Biochemist: What is the starting design, and how does it sit on its target?

Structural biologist: It is an 88-residue minibinder against an acylphosphatase from Rhodobacterales. All the structures and binding effects here are predicted by computation, and none is measured.

Biochemist: So we begin from these sequences.

Target: MPITRRESFRIVGDVQHETFPPWILRYGTKLGLEDIEIAPGDGTLSVSATGQPDLLDAMELGCSLGPIDVSVDEIDRTILNSADS

Starting binder: GKRLNITFRAKKDPEKKAKKLKKFAKSFSGDLTQIAEIIYAIEAALGDDEVEVEVEAVDDNTDEIKIEEKEDEDGEPYYKIKLDIVVD

In silico complex, binder last:
């Protein structure tokens, strides 16, 4: 059984461009990630997705590169499907 | 090892973006084919962006990062980033 988990990526930077959320969705879908959610925050963009760890690493990479007009300062990852609750 | 040659464009933070790509390529647990497929997926999602990936086998164990400052048609600066990284 492949290991999957859900992570949240808090993307900080000059990330408020209208092209970024559709790009993230398209990229994450091509990777094979599931349940991709994108929400704006105060100067940030929150992305959550479910998939294998290697694909989640790839999501972080793609978000860091982004469309040519985007500048990412940092990405904070949080595991969401931990069984600690 | 093997050498991965990646070319891409950025308008901001070229050093930071190059470092993140290098870190990913060095730490990825899959093989080189999977790395290339991921980078091509980034290119496909970007559409008209210039992302090129080449793979060659070399004995050299040195990484190179080249960053060139360019201007687009509107006179706005952008960076062309070339990475030559060795993957074990």
């Amino acid at each position: 059984m492949p290991i999957t988990r859900r992570e949240s990526f808090r993307i900080v930077g000059d990330v408020q461009h209208e092209t970024f959320p559709p790009w993230i969705l398209r990229y994450g879908t091509k990777l094979g990630l599931e349940d991709i959610e994108i929400a704006p925050g105060d100067g940030t963009l929150s992305v959550s997705a479910t998939g294998q760890p290697d694909l989640l690493d790839a999501m972080e990479l793609g978000c860091s590169l982004g469309p040519i007009d985007v500048s990412v300062d940092e990405i904070d990852r949080t595991i969401l499907n931990s069984a600690d609750s | 090892g093997k050498r991965l040659n990646i070319t891409f464009r950025a308008k901001k933070d070229p050093e930071k973006k190059a470092k993140k790509l290098k870190k990913f390529a060095k730490s990825f647990s899959g093989d080189l084919t999977q790395i290339a497929e991921i980078i091509y997926a980034i290119e496909a999602a970007l559409g008209d962006d210039e992302v090129e990936v080449e793979v060659e086998a070399v004995d050299d164990n040195t990484d190179e990062i080249k960053i060139e400052e360019k201007e687009d048609e509107d006179g706005e600066p952008y960076y062309k980033i070339k990475l030559d990284i060795v993957v074990d």

Structural biologist: Yes. The binder's first helix lays L21 and F24 against target L61, while its second brings I42, A45 and L46 to the aromatic patch formed by target W23 and Y27. Binder R9, the loop after it, and K16 and K17 meet the target between L65 and D73.

Biochemist: What happens with D13→S/D31→N/L46→Y?

Structural biologist: The modelled interaction gets much stronger, and this variant becomes the incumbent, the design to beat. Binder Y46 keeps the leucine's contact with target W23 and adds a hydrogen bond to the backbone of target G66. Binder S13 still hydrogen-bonds to target S71, but no longer puts a negative charge near target D73. Both plausibly help, though their shares are unknown. Binder position 31 has no steady contact either way.

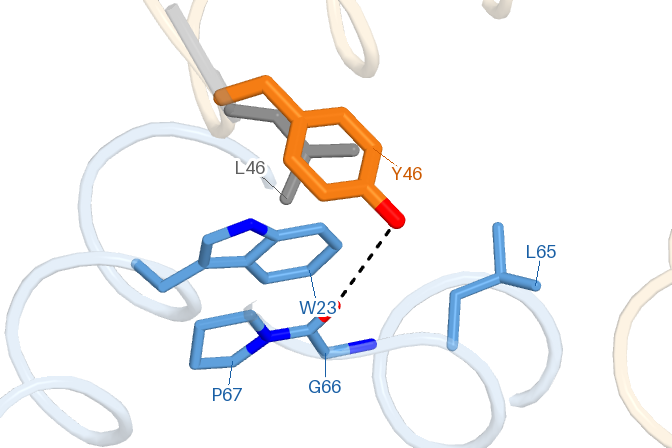
Binder L46→Y beside target W23, L65, G66 and P67, with the old side chain gray, the new one orange and target residues blue. The close-ups each come from a single predicted structure, whose polar contacts are dashed; a bond that most other predictions lack is treated as absent in the text.

Biochemist: And K11→F/I42→L/A45→L?

Structural biologist: The modelled interaction is far weaker, so the incumbent stays. In the incumbent, binder K11 lies against target I68, I42 against target Y27, and A45 against target W23 and Y27. The variant has no reliably predicted placement, so there are no new contacts to explain the loss.

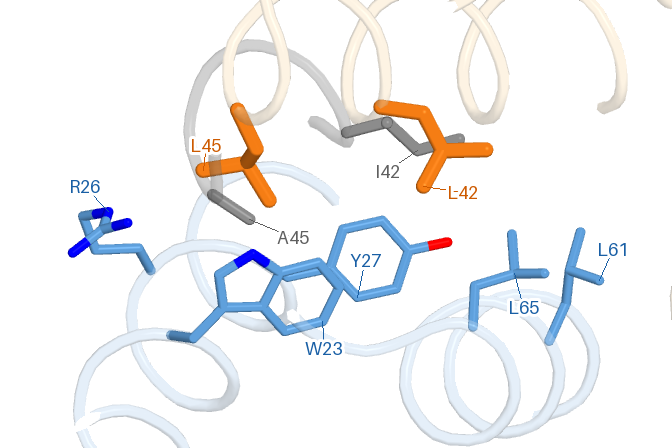
Binder A45→L and I42→L with target W23, R26, Y27, L61 and L65.

Biochemist: How does K11→Q/I42→L fare?

Structural biologist: It strengthens the modelled interaction, and both changes carry forward. Binder Q11 preserves the packing and backbone hydrogen bond with target I68, which binder R9 now also contacts. Binder L42 reaches target W23 as well as Y27, perhaps because leucine branches farther from the backbone than isoleucine. Neither change is isolated, but I42→L alone seems unlikely to explain the previous variant's loss.

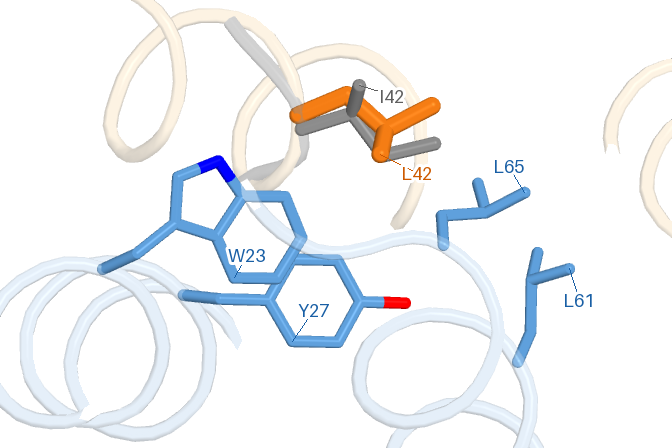
Binder I42→L among target W23, Y27, L61 and L65.

Biochemist: What about F24→Q/Q34→H/Y46→V?

Structural biologist: The modelled interaction weakens sharply, the pose shifts, and the changes are dropped. Binder F24 covers target D57, A58 and L61, whereas glutamine keeps only L61. Binder H34 loses the glutamine's hydrogen bond and packing with target D54. Binder V46 gives up target W23 and G66 and merely grazes R26. Replacing both aromatic rings probably removes too much hydrophobic contact.

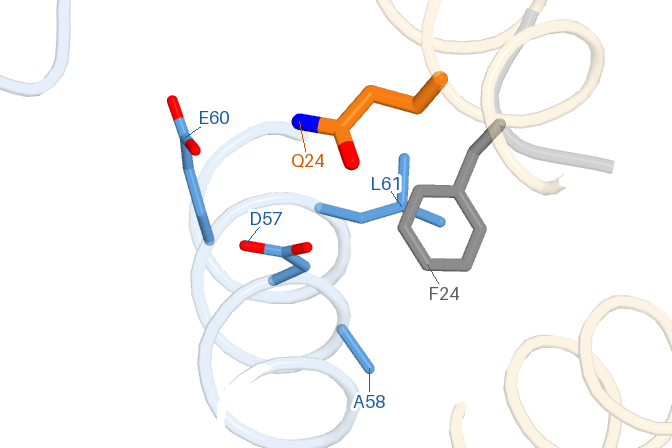
Binder F24→Q opposite target D57, A58, E60 and L61.

Biochemist: Take F28→L/L42→T/A45→N.

Structural biologist: This gives a much weaker modelled interaction, and the incumbent holds. Binder T42 leaves target W23 and Y27 for L65, while N45 has no steady contact. Polar side chains seem poorly suited to that aromatic patch. Binder L28 also loses the phenylalanine's faint contact with target D54.

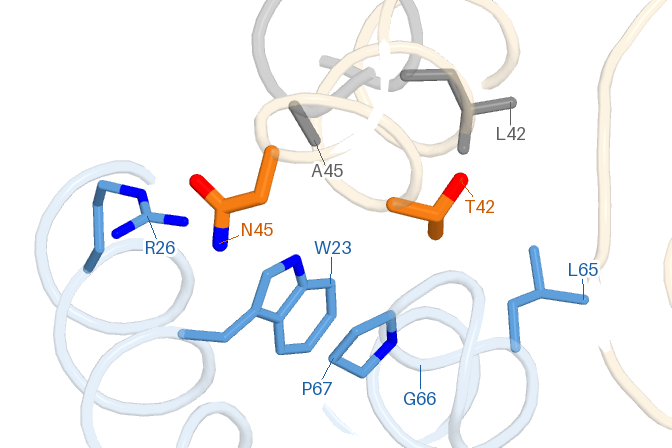
Binder L42→T and A45→N with target W23, R26, L65, G66 and P67, the old binder overlaid on the new pose.

Biochemist: What does A41→I/A45→L do?

Structural biologist: It greatly weakens the modelled interaction and is set aside. Binder A41 touches target Y27, K30 and L31, but isoleucine retains only Y27. Binder L45 still meets target W23 and Y27 and reaches G62, while its backbone hydrogen bond moves from target R26 to W23. The alanines may permit a close approach of the helix that bulkier residues disturb.

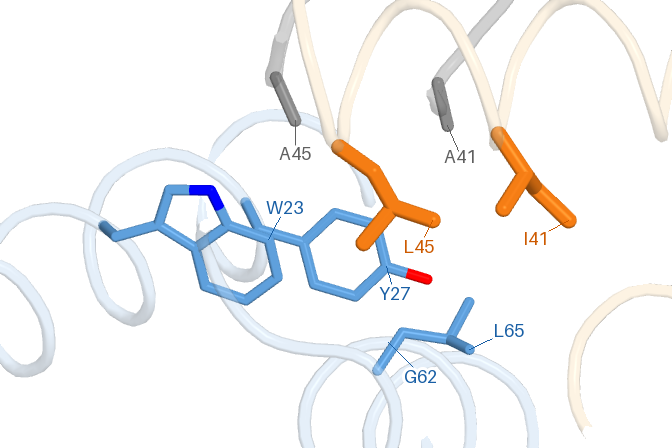
Binder A45→L and A41→I with target W23, Y27, G62 and L65, the old binder overlaid on the new pose.

Biochemist: And R9→H/K17→S/E37→Q?

Structural biologist: The incumbent stays, as the modelled interaction becomes far weaker. Binder K17 hydrogen-bonds to the target backbone at L65, P67 and V70. Serine is presumably too short for that, and only brushes target I68. Binder H9 loses the arginine's contact with I68, and Q11 and S13 lose their hydrogen bonds to I68 and S71. Binder position 37 remains marginal, near target L31 and L55.

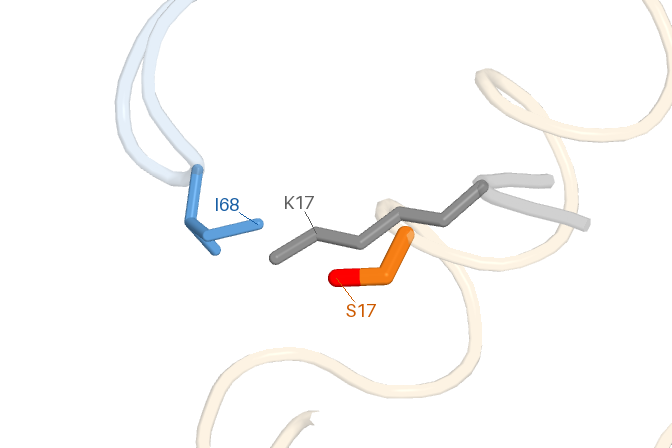
Binder K17→S near target I68, the old binder overlaid on the new pose.

Biochemist: How about Y40→F/A45→S?

Structural biologist: The modelled interaction gets weaker, and neither change is kept. Binder F40 sits more fully on target K30 than the tyrosine does. Binder S45 retains the alanine's contacts and adds a hydrogen bond to the backbone of target Y27. Those contacts don't explain the decline, though burying a hydroxyl could carry a cost.

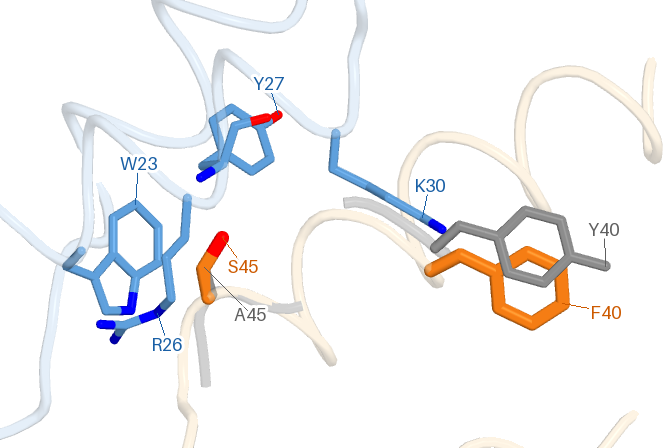
Binder A45→S and Y40→F with target W23, R26, Y27 and K30.

Biochemist: What comes of A10→G/F24→W/A45→V?

Structural biologist: A far weaker modelled interaction, so the incumbent stands. Binder V45 presses on target W23, R26 and Y27 but lacks the alanine's backbone hydrogen bond to R26. Binder W24, despite its size, keeps target L61 and loses D57 and A58. Binder position 10 still skims target I68, but its neighbors R9 and Q11 lose their packing and hydrogen bond there, respectively. Glycine may loosen the strand.

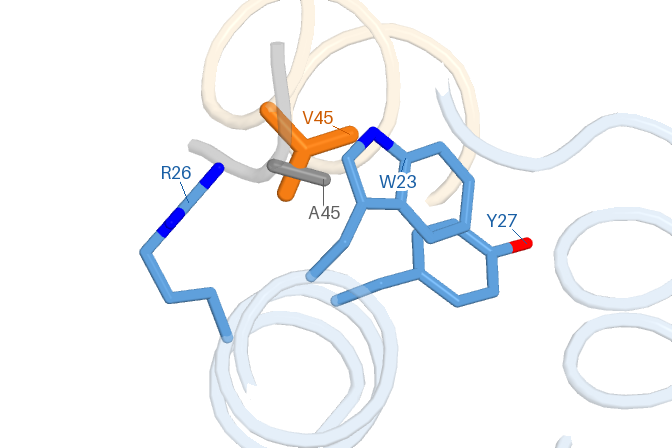
Binder A45→V against target W23, R26 and Y27.

Biochemist: And Q11→M/A45→V?

Structural biologist: The modelled interaction weakens substantially, and the pair is discarded. Binder M11 has only slight contact with target I68, without the glutamine's backbone hydrogen bond. Binder A44 and position 45 both lose their backbone hydrogen bonds to target R26. Valine branches right beside the backbone, which may crowd this part of the helix.

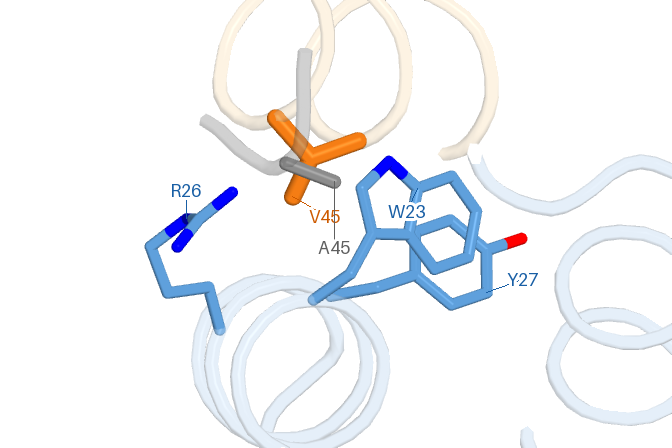
Binder A45→V beside target W23, R26 and Y27.

Biochemist: What about R9→Y/L42→I?

Structural biologist: That weakens the modelled interaction, leaving the incumbent in place. Binder Y9 hardly reaches target I68, where the arginine packs. Returning binder position 42 to isoleucine keeps target Y27 but loses W23. This fits a preference for leucine, although R9→Y may contribute too.

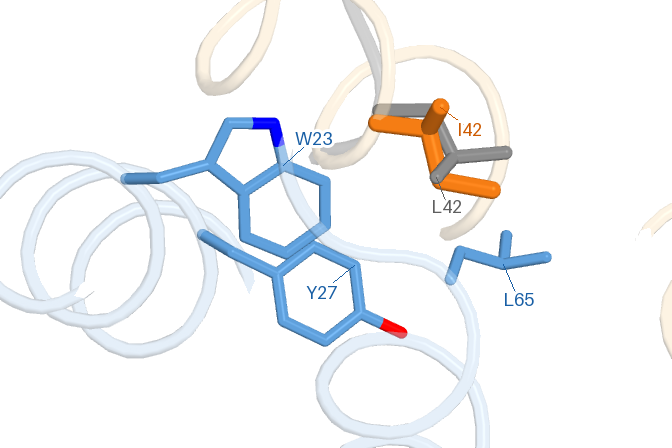
Binder L42→I with target W23, Y27 and L65.

Biochemist: How does K20→I/Q34→L do?

Structural biologist: The modelled interaction gets stronger, making this the new incumbent. Binder I20 rests on target S64, as the lysine does. Binder L34 keeps the packing against target D54 but cannot make the glutamine's hydrogen bond. Binder F24 gains contact with target E60, and F28 with D57. Nonpolar side chains may seal this edge better, but the credit belongs to the pair.

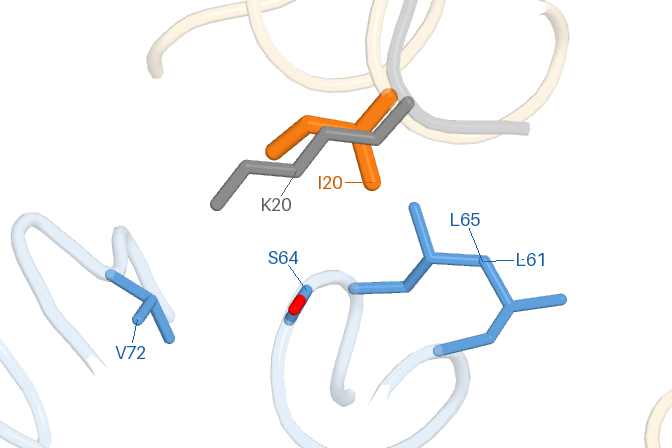
Binder K20→I near target L61, S64, L65 and V72.

Biochemist: On that incumbent, what does F24→W/A45→V give?

Structural biologist: A much weaker modelled interaction, so it is not retained. Binder W24 touches target L61 but loses E60, and binder L21 comes off L61. Binder V45 again leans on target R26, with the backbone hydrogen bonds from positions 44 and 45 gone. Extra bulk apparently fits worse here.

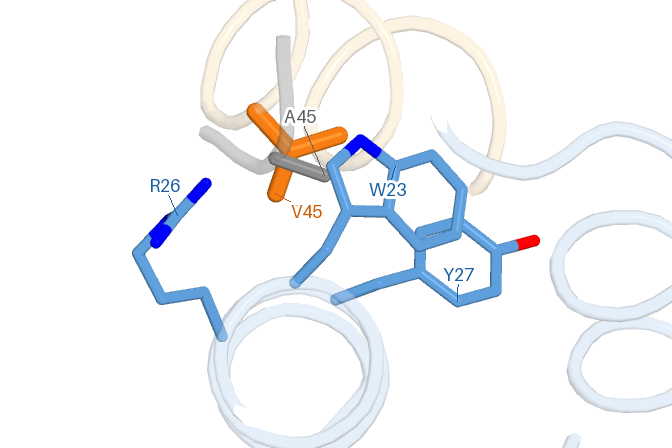
Binder A45→V facing target W23, R26 and Y27.

Biochemist: And Y40→D/A45→V?

Structural biologist: The modelled interaction is weaker, and the incumbent remains. Binder D40 swaps the tyrosine's packing on target K30 for a salt bridge, while V45 again lacks the backbone hydrogen bond to target R26. The decline is smaller than in the other V45 variants so far, so the charge pair might partly compensate.

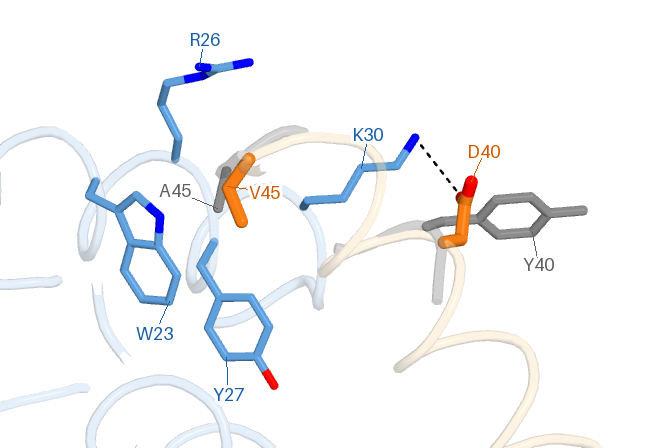
Binder A45→V and Y40→D with target W23, R26, Y27 and K30.

Biochemist: What happens with A45→V/E50→Y/K66→T?

Structural biologist: The modelled interaction ends up far weaker, and none of these is adopted. Binder Y50 gains a contact with target I68 that the glutamate lacks, while R9 loses its own. Binder position 66 has no steady contact before or after. Binder V45 again trades hydrogen bonding for packing on target R26, and L21 leaves target L61, suggesting that the binder sits differently.

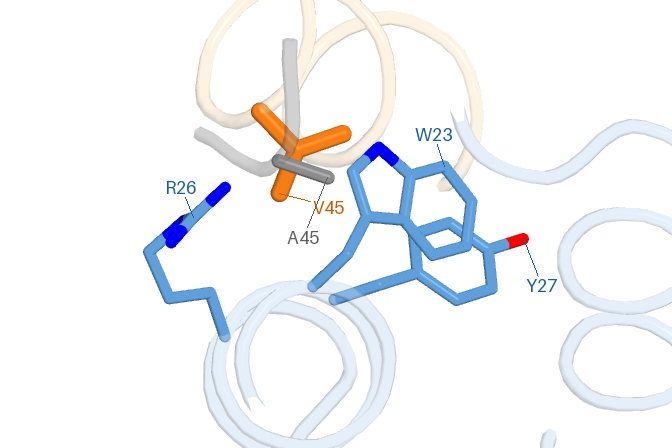
Binder A45→V next to target W23, R26 and Y27.

Biochemist: And A44→D/A45→V?

Structural biologist: The modelled interaction gets much weaker, so the incumbent is unchanged. Binder D44 keeps the contact with target K30 and forms salt bridges with R26 and K30, but both alanines' backbone hydrogen bonds to R26 disappear. Complementary charges seem unable to make up for an altered fit.

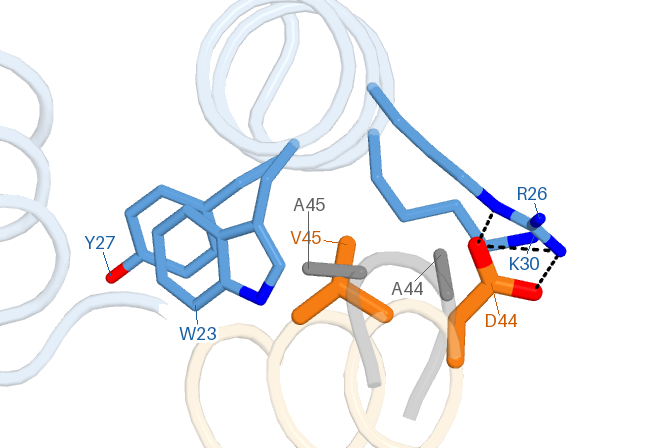
Binder A45→V and A44→D with target W23, R26, Y27 and K30.

Biochemist: Which design is best overall?

Structural biologist: The one carrying K11→Q/D13→S/K20→I/D31→N/Q34→L/I42→L/L46→Y. Its modelled interaction is far stronger than the starting design's, and its interface is confidently predicted.

Final binder: GKRLNITFRAQKSPEKKAKILKKFAKSFSGNLTLIAEIIYALEAAYGDDEVEVEVEAVDDNTDEIKIEEKEDEDGEPYYKIKLDIVVD

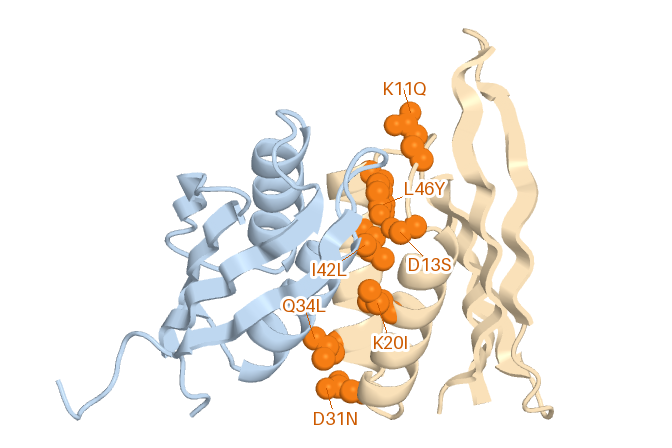
The whole final complex, with the target pale blue, the binder pale orange and side chains that differ from the start as orange spheres.

Biochemist: So what does this target want from a binder?

Structural biologist: The predictions favor a close, nonpolar fit over target W23 and Y27. On the binder, that means alanine at 41, 44 and 45, leucine at 42, and tyrosine at 46, whose hydroxyl can reach the backbone of target G66. They also favor binder L21 and F24 over target L61, flanked by nonpolar I20 and L34.

Along target L65 to D73, they favor binder K17 for reaching the backbone, R9 and Q11 against target I68, neutral S13 beside target S71, and K16 paired with target D73.

They argue against enlarging binder A45, since every variant that does so has a weaker modelled interaction, although always alongside other changes. Shortening binder K17, replacing F24 or Y46, and adding salt bridges at the expense of fit look unpromising too, with the same caveat that no change is seen alone.